# Reshaping a nanobody interface with Legionella excisionase

The target was an excisionase from Legionella. Its binding site combined an exposed strand near the N terminus, a loop bearing aromatic and acidic side chains, and neighboring helices.

Target sequence: MTKEQYFSREHPRYIPVPNWDIHYEWPSKSALRNLIFHKKTNGFDKVVVKVGKRVLINEAAFFEWVANQGKGV

Starting nanobody: EVQLVESGGGLVQPGGSLTLSCAASGSISSAPLMAWYRQAPGKKRELVAGILSSGTTFYADSVKGRFTISRDNAKNSVYLQMNSLRAEDTAVYYCAVAEGLDSPLDHWGQGTLVTVSS

In silico complex, binder last:
Amino acid sequence: MTKEQYFSREHPRYIPVPNWDIHYEWPSKSALRNLIFHKKTNGFDKVVVKVGKRVLINEAAFFEWVANQGKGV
Amino acid sequence: EVQLVESGGGLVQPGGSLTLSCAASGSISSAPLMAWYRQAPGKKRELVAGILSSGTTFYADSVKGRFTISRDNAKNSVYLQMNSLRAEDTAVYYCAVAEGLDSPLDHWGQGTLVTVSS
């Protein structure tokens, strides 16, 4: 049984870090936490949203961030 | 050391179809993610579709119902079936692979051009 998902840049889904693996097995939650830890230097600050004490990933922004890891490639 | 080679791009009329292929030089059976991105002139590279090792697929809203990603681990290949093509689908399409759960998309092909024009 295969699962099919869609993402929208116009109406993005925000996923709490602990829930990431419900939707995607990549990257690991450990890798995500590391990216968040370095967010001031790796550009992940544009991907993360904080609501109170919760840390959320903007799904569409994450996949855009992944494509730009080579800094303008 | 995975190398990726895309093929199948070309010129097609609006409403037409193309199948893109991405051949990997090594085994992709354990790769947690394979994806297709595209880049139109003057635009940022954008995710079109991804397929996870579990078989879960995900797509950008803009291609919903028109594009289908699949992978064939025995052939070390990933495919993108593109139907109902539109002018805005014109771009260079890139195949990309993450080798592990902690890896970024660190392997990219050279790209294959898709032009949708009447």

All structures and outcomes here were predicted by computation, and none was tested experimentally. Numbering runs sequentially along each chain rather than by an antibody scheme, and residues belong to the nanobody unless marked as the target's. Each candidate was built from and compared with the best design so far, called the reference.

## CDR2 between the strand and the loop

If T to R at position 56 were the only change, binding would probably be about the same. Threonine had rested against target K3, whereas arginine formed a salt bridge with target E25 and a hydrogen bond to the backbone of target I22. The trade appeared even, and the starting design remained the reference.

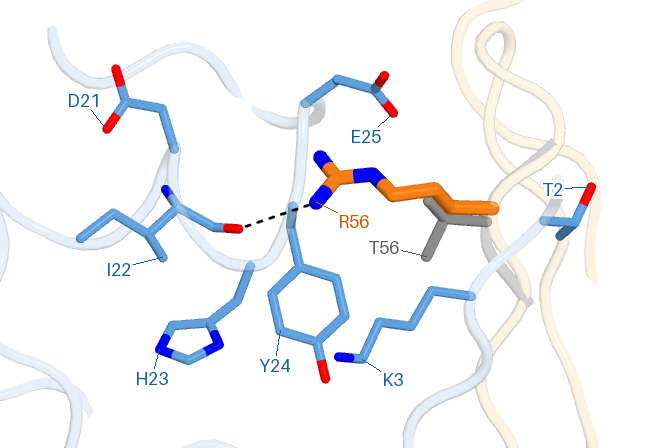
T to R at position 56, with the old side chain in gray, the new one in orange, and target residues including K3, I22 and E25 in blue. The close-ups each come from a single predicted structure, whose polar contacts are dashed; the text counts only contacts that most of the models share.

With T to R at position 56 and F to V at position 58 applied together, predicted binding was enhanced. Valine kept phenylalanine's contacts with target Q5, F7 and Y24 but gave up target F63, while arginine now also engaged target H23. Since arginine alone had made little difference, the smaller residue at 58 seemed decisive in this setting, perhaps by letting CDR2 settle better. Both changes were carried forward.

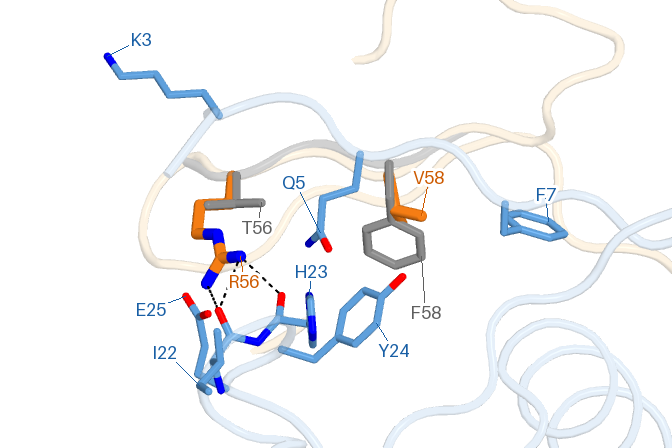
T to R at position 56 and F to V at position 58, near target F7, H23, Y24 and E25.

## The CDRs around target E25 and W26

The next candidate combined L to E at position 52 with P to L at position 104, and its computed outcome was strongly negative for binding. L52 had lain against target Y24 and E25, while P104 only grazed target W26. No reliable pose emerged. Repulsion from target E25 was plausible, but this pair could not separate the two effects.

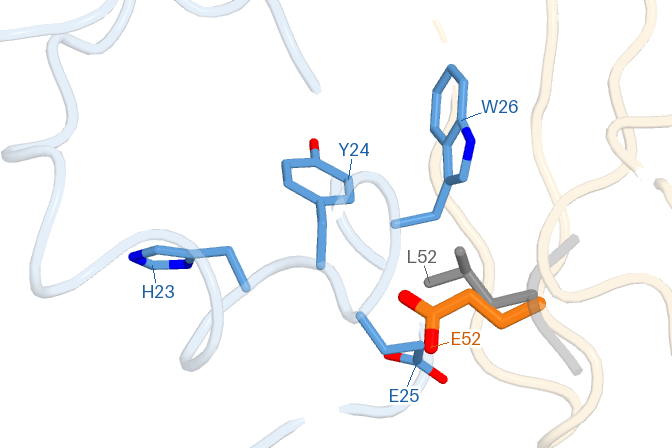
L to E at position 52, overlaid on the reference pose beside target Y24 and E25.

Predicted binding by the candidate with R to K at position 56 and L to Y at position 105 trailed far behind the reference. Arginine had engaged target I22, H23 and E25, and leucine had nestled against target W26 and V66. The complex could not be modelled with confidence. Lysine offers fewer hydrogen bonds and tyrosine needs more room, so either might have contributed.

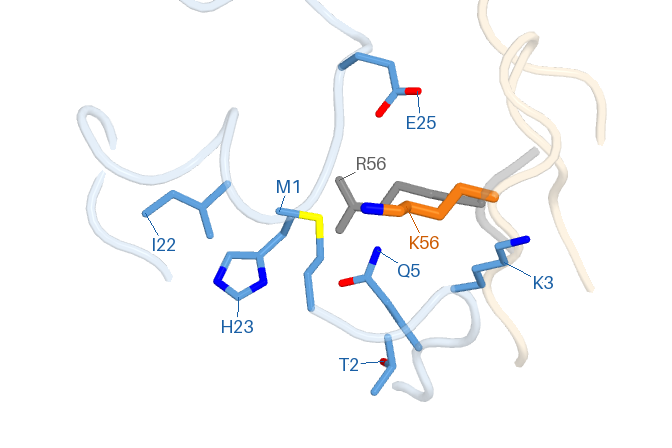
R to K at position 56, overlaid on the reference pose near target I22, H23 and E25.

Relative to the reference, L to G at position 33 with L to Y at position 52 made the predicted interaction much weaker. Glycine removed a CDR1 side chain that had covered target W26, and tyrosine added bulk where leucine had met target Y24 and E25. A cavity or crowding could have been responsible, but the pose was too uncertain to tell.

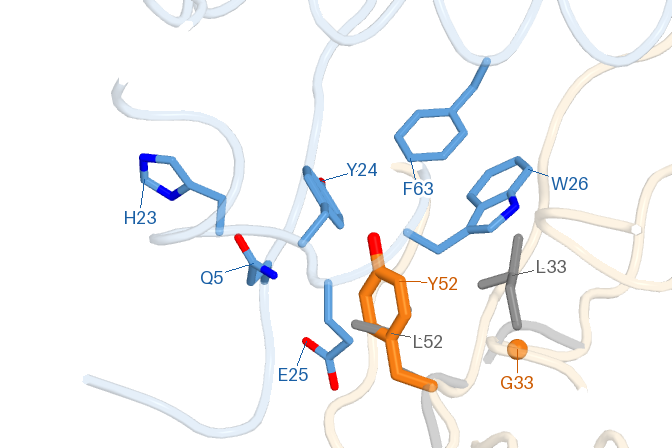
L to G at position 33 and L to Y at position 52, overlaid on the reference pose around target Y24, E25 and W26.

If S to T at position 29, G to N at position 100 and L to P at position 101 were combined, binding would probably be severely compromised. Local contacts did not explain this: position 29 still had no steady partner, position 100 still brushed target W26, and proline kept the backbone hydrogen bond to target S28. Elsewhere, the salt bridges from E46 to target R9 and from R56 to target E25 disappeared, as did the contact between D102 and target A31.

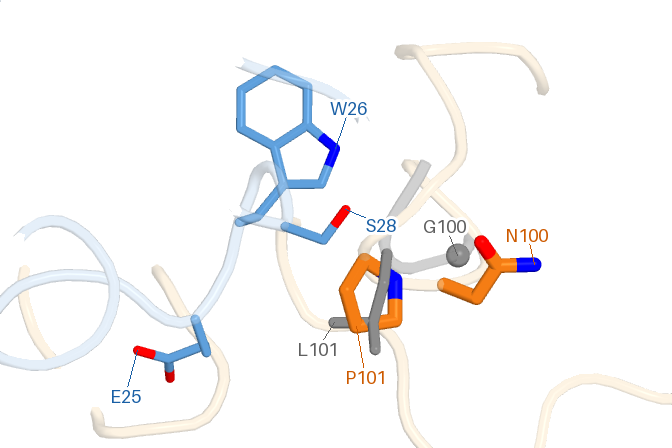
G to N at position 100 and L to P at position 101, beside target E25, W26 and S28.

With L to E at position 52 applied alone, expected binding was sharply reduced. No dependable pose was found. The change put a carboxylate where leucine had sat against target Y24 and E25, so lost hydrophobic contact and like-charge repulsion were likely causes. It was also sufficient to account for the earlier loss when paired with leucine at 104.

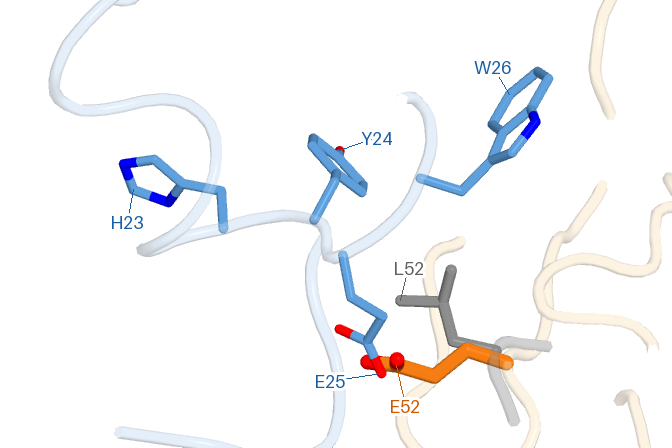
L to E at position 52, superimposed on the reference pose with target H23 through W26.

For P to A at position 32, L to F at position 33 and L to P at position 101, the computed outcome was positive for binding. Both CDR1 positions stayed against target W26, and phenylalanine also reached target F63, possibly tying the two aromatic rings into one patch. Proline preserved the backbone bond to target S28, although D102 again lost target A31. No single change could take the credit, and all three entered the reference.

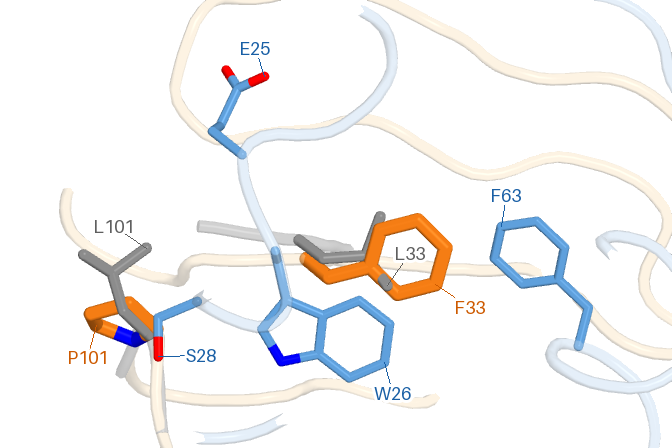
L to F at position 33 and L to P at position 101, with target W26, S28 and F63.

Modelled binding by the candidate with A to E at position 98 fell far short of the reference. Alanine's methyl group had fitted against target W26. Glutamate yielded no trustworthy pose, suggesting that this spot beside the indole ring could not accommodate a longer, charged side chain.

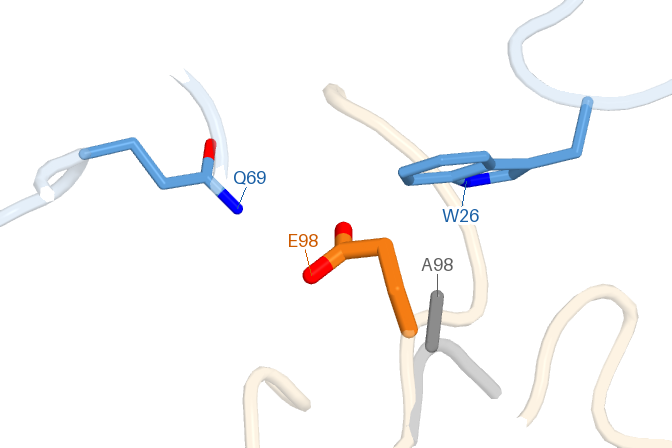
A to E at position 98, overlaid on the reference pose near target W26 and Q69.

Relative to the reference, F to I at position 33, L to Q at position 52 and R to F at position 56 made the predicted interaction neither stronger nor weaker. Isoleucine kept target W26 but lost target F63, and F56 turned toward target M1 and K3, abandoning arginine's polar contacts. Glutamine preserved leucine's contacts and added a hydrogen bond to the backbone of target E25. Its similarity in shape to glutamate suggested that charge had been the problem at 52. The reference stayed unchanged.

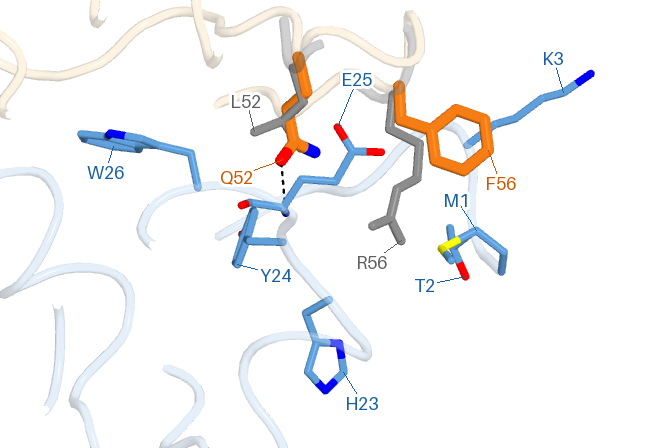
L to Q at position 52 and R to F at position 56, with target M1, K3, Y24 and E25.

If S to I at position 53, V to T at position 58 and D to E at position 102 were made together, binding would probably be greatly impaired. Isoleucine leaned more fully on target E25, and glutamate kept the hydrogen bond to target S28. Threonine bonded to target Y24 but lost valine's contacts with target Q5 and F7. The links from E46, L47 and T57 to target R9, F7 and K3, respectively, also vanished. The grip along the strand seemed to have loosened, though no one change could be blamed.

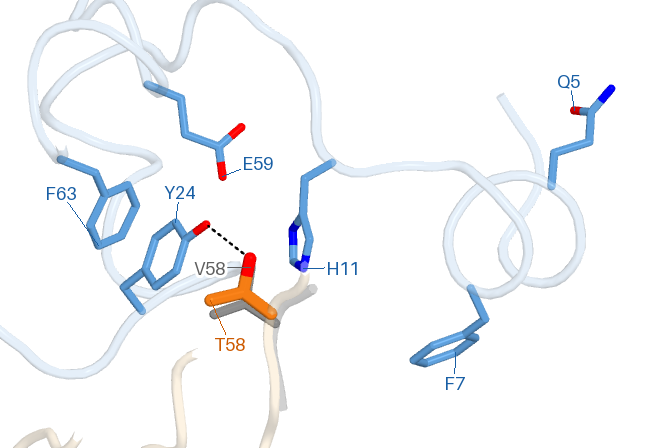
V to T at position 58, among target Q5, F7, Y24 and F63.

## CDR3 and the helical face

With L to V at position 105 applied, predicted binding was drastically reduced. Leucine had spanned target W26 and V66, and the valine candidate could not be placed reliably. Valine is also hydrophobic but is shorter and branches nearer the backbone, so reach and shape probably mattered here.

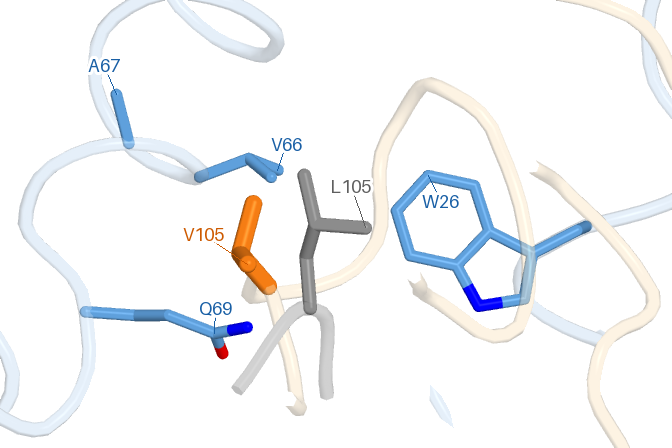
L to V at position 105, overlaid on the reference pose beside target W26, V66 and A67.

Computed on its own against the reference, P to L at position 104 was positive for binding. Proline had made no lasting contact, whereas leucine reached target L35, W65 and V66, presumably burying an unused hydrophobic patch. The change was carried forward. Its earlier pairing with glutamate at 52 illustrated how a damaging partner could hide a useful change.

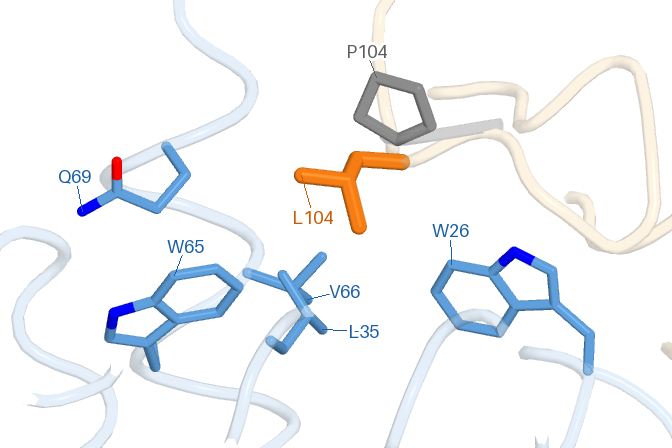
P to L at position 104, with target L35, W65 and V66.

## The strand edge and the loop rims

Predicted binding by the candidate with S to N at position 54 and Y to N at position 59 resembled that of the reference, which was retained. N54 still hydrogen-bonded to target E25. N59 lost tyrosine's contact with target E4 but stayed against target Y6 and kept the backbone pairing with target Q5 and F7. Such pairing needs no particular side chain, which may have explained the tolerance.

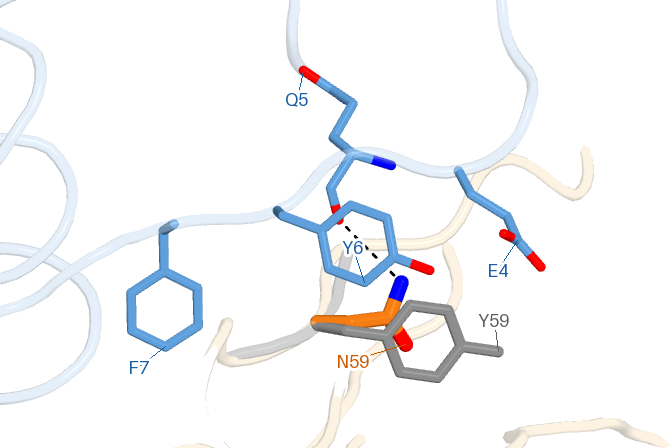
Y to N at position 59, alongside target E4, Q5, Y6 and F7.

Relative to the reference, F to L at position 33, R to T at position 56 and P to L at position 101 left the modelled interaction about as strong. All three restored starting residues. L33 lost target F63 and T56 returned to target K3, while L101 gained contacts with target E25 and W26, and S53 bonded to target E25. Gains may have offset losses. The candidate was not adopted, but it suggested that F33, R56 and P101 were not indispensable.

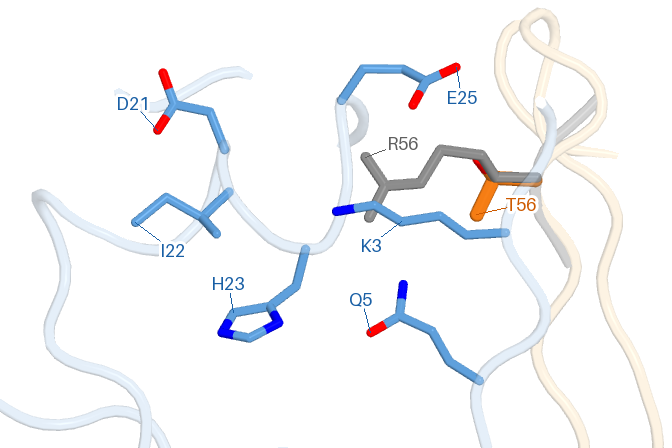
R to T at position 56, near target K3, I22, H23 and E25.

If L to S at position 52, V to I at position 58 and P to L at position 101 were introduced, binding would probably be compromised. Serine hydrogen-bonded to target E25 but no longer covered target Y24. Isoleucine shifted from target Q5 and F7 toward target E59 and F63, and D61 lost contacts with target F7 and S8. L101 added contact with target W26, apparently too little to compensate.

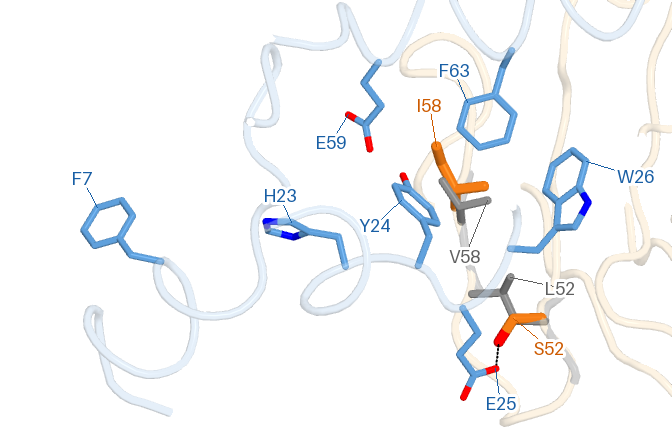
L to S at position 52 and V to I at position 58, with target F7, Y24, E25 and F63.

With G to N at position 55, P to A at position 101 and D to K at position 102 applied, expected binding was greatly reduced. N55 only skimmed target T2. Positions 101 and 102 both lost their hydrogen bonds to target S28, and K102 instead made a backbone hydrogen bond with target W26. The whole pose shifted, pulling F33 and Y37 off target F63. The charge reversal may have unsettled CDR3, but it was never tried alone.

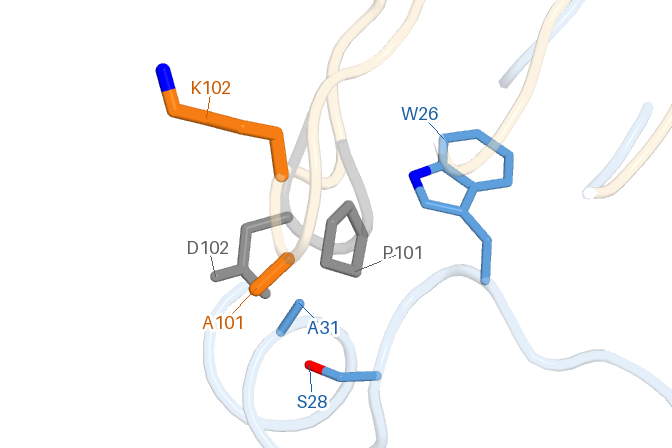
P to A at position 101 and D to K at position 102, near target W26, S28 and A31.

## The interface as a whole

The best design was the reference established by leucine at 104. It carried A32, F33, R56, V58, P101 and L104, and was predicted to bind far better than the starting nanobody.

Final sequence: EVQLVESGGGLVQPGGSLTLSCAASGSISSAAFMAWYRQAPGKKRELVAGILSSGRTVYADSVKGRFTISRDNAKNSVYLQMNSLRAEDTAVYYCAVAEGPDSLLDHWGQGTLVTVSS

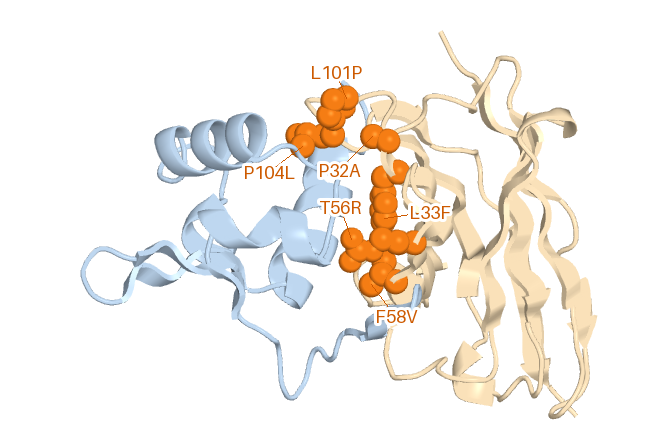
The final complex, with the target in pale blue, the nanobody in pale orange, and side chains that differ from the start as orange spheres.

The predictions favored a nonpolar collar around target W26, built from positions 32 and 33, a small alanine at 98 and leucine at 105, with leucine at 104 extending coverage onto the helices. Framework residues Y37, L47 and W108 covered the patch around target F63 and A67. Along the target's strand, the favored designs kept backbone pairing through positions 57, 59 and 61, with a compact valine at 58. They also held target S28 through positions 101 and 102.

Position 52 appeared to suit an uncharged side chain of leucine's or glutamine's size, while 54, 56 and 59 tolerated some variety. The clearest things to avoid were glutamate at 52 or 98 and shortening leucine 105 to valine. Combinations that loosened the strand contacts or pulled CDR3 off target S28 were also predicted to weaken binding.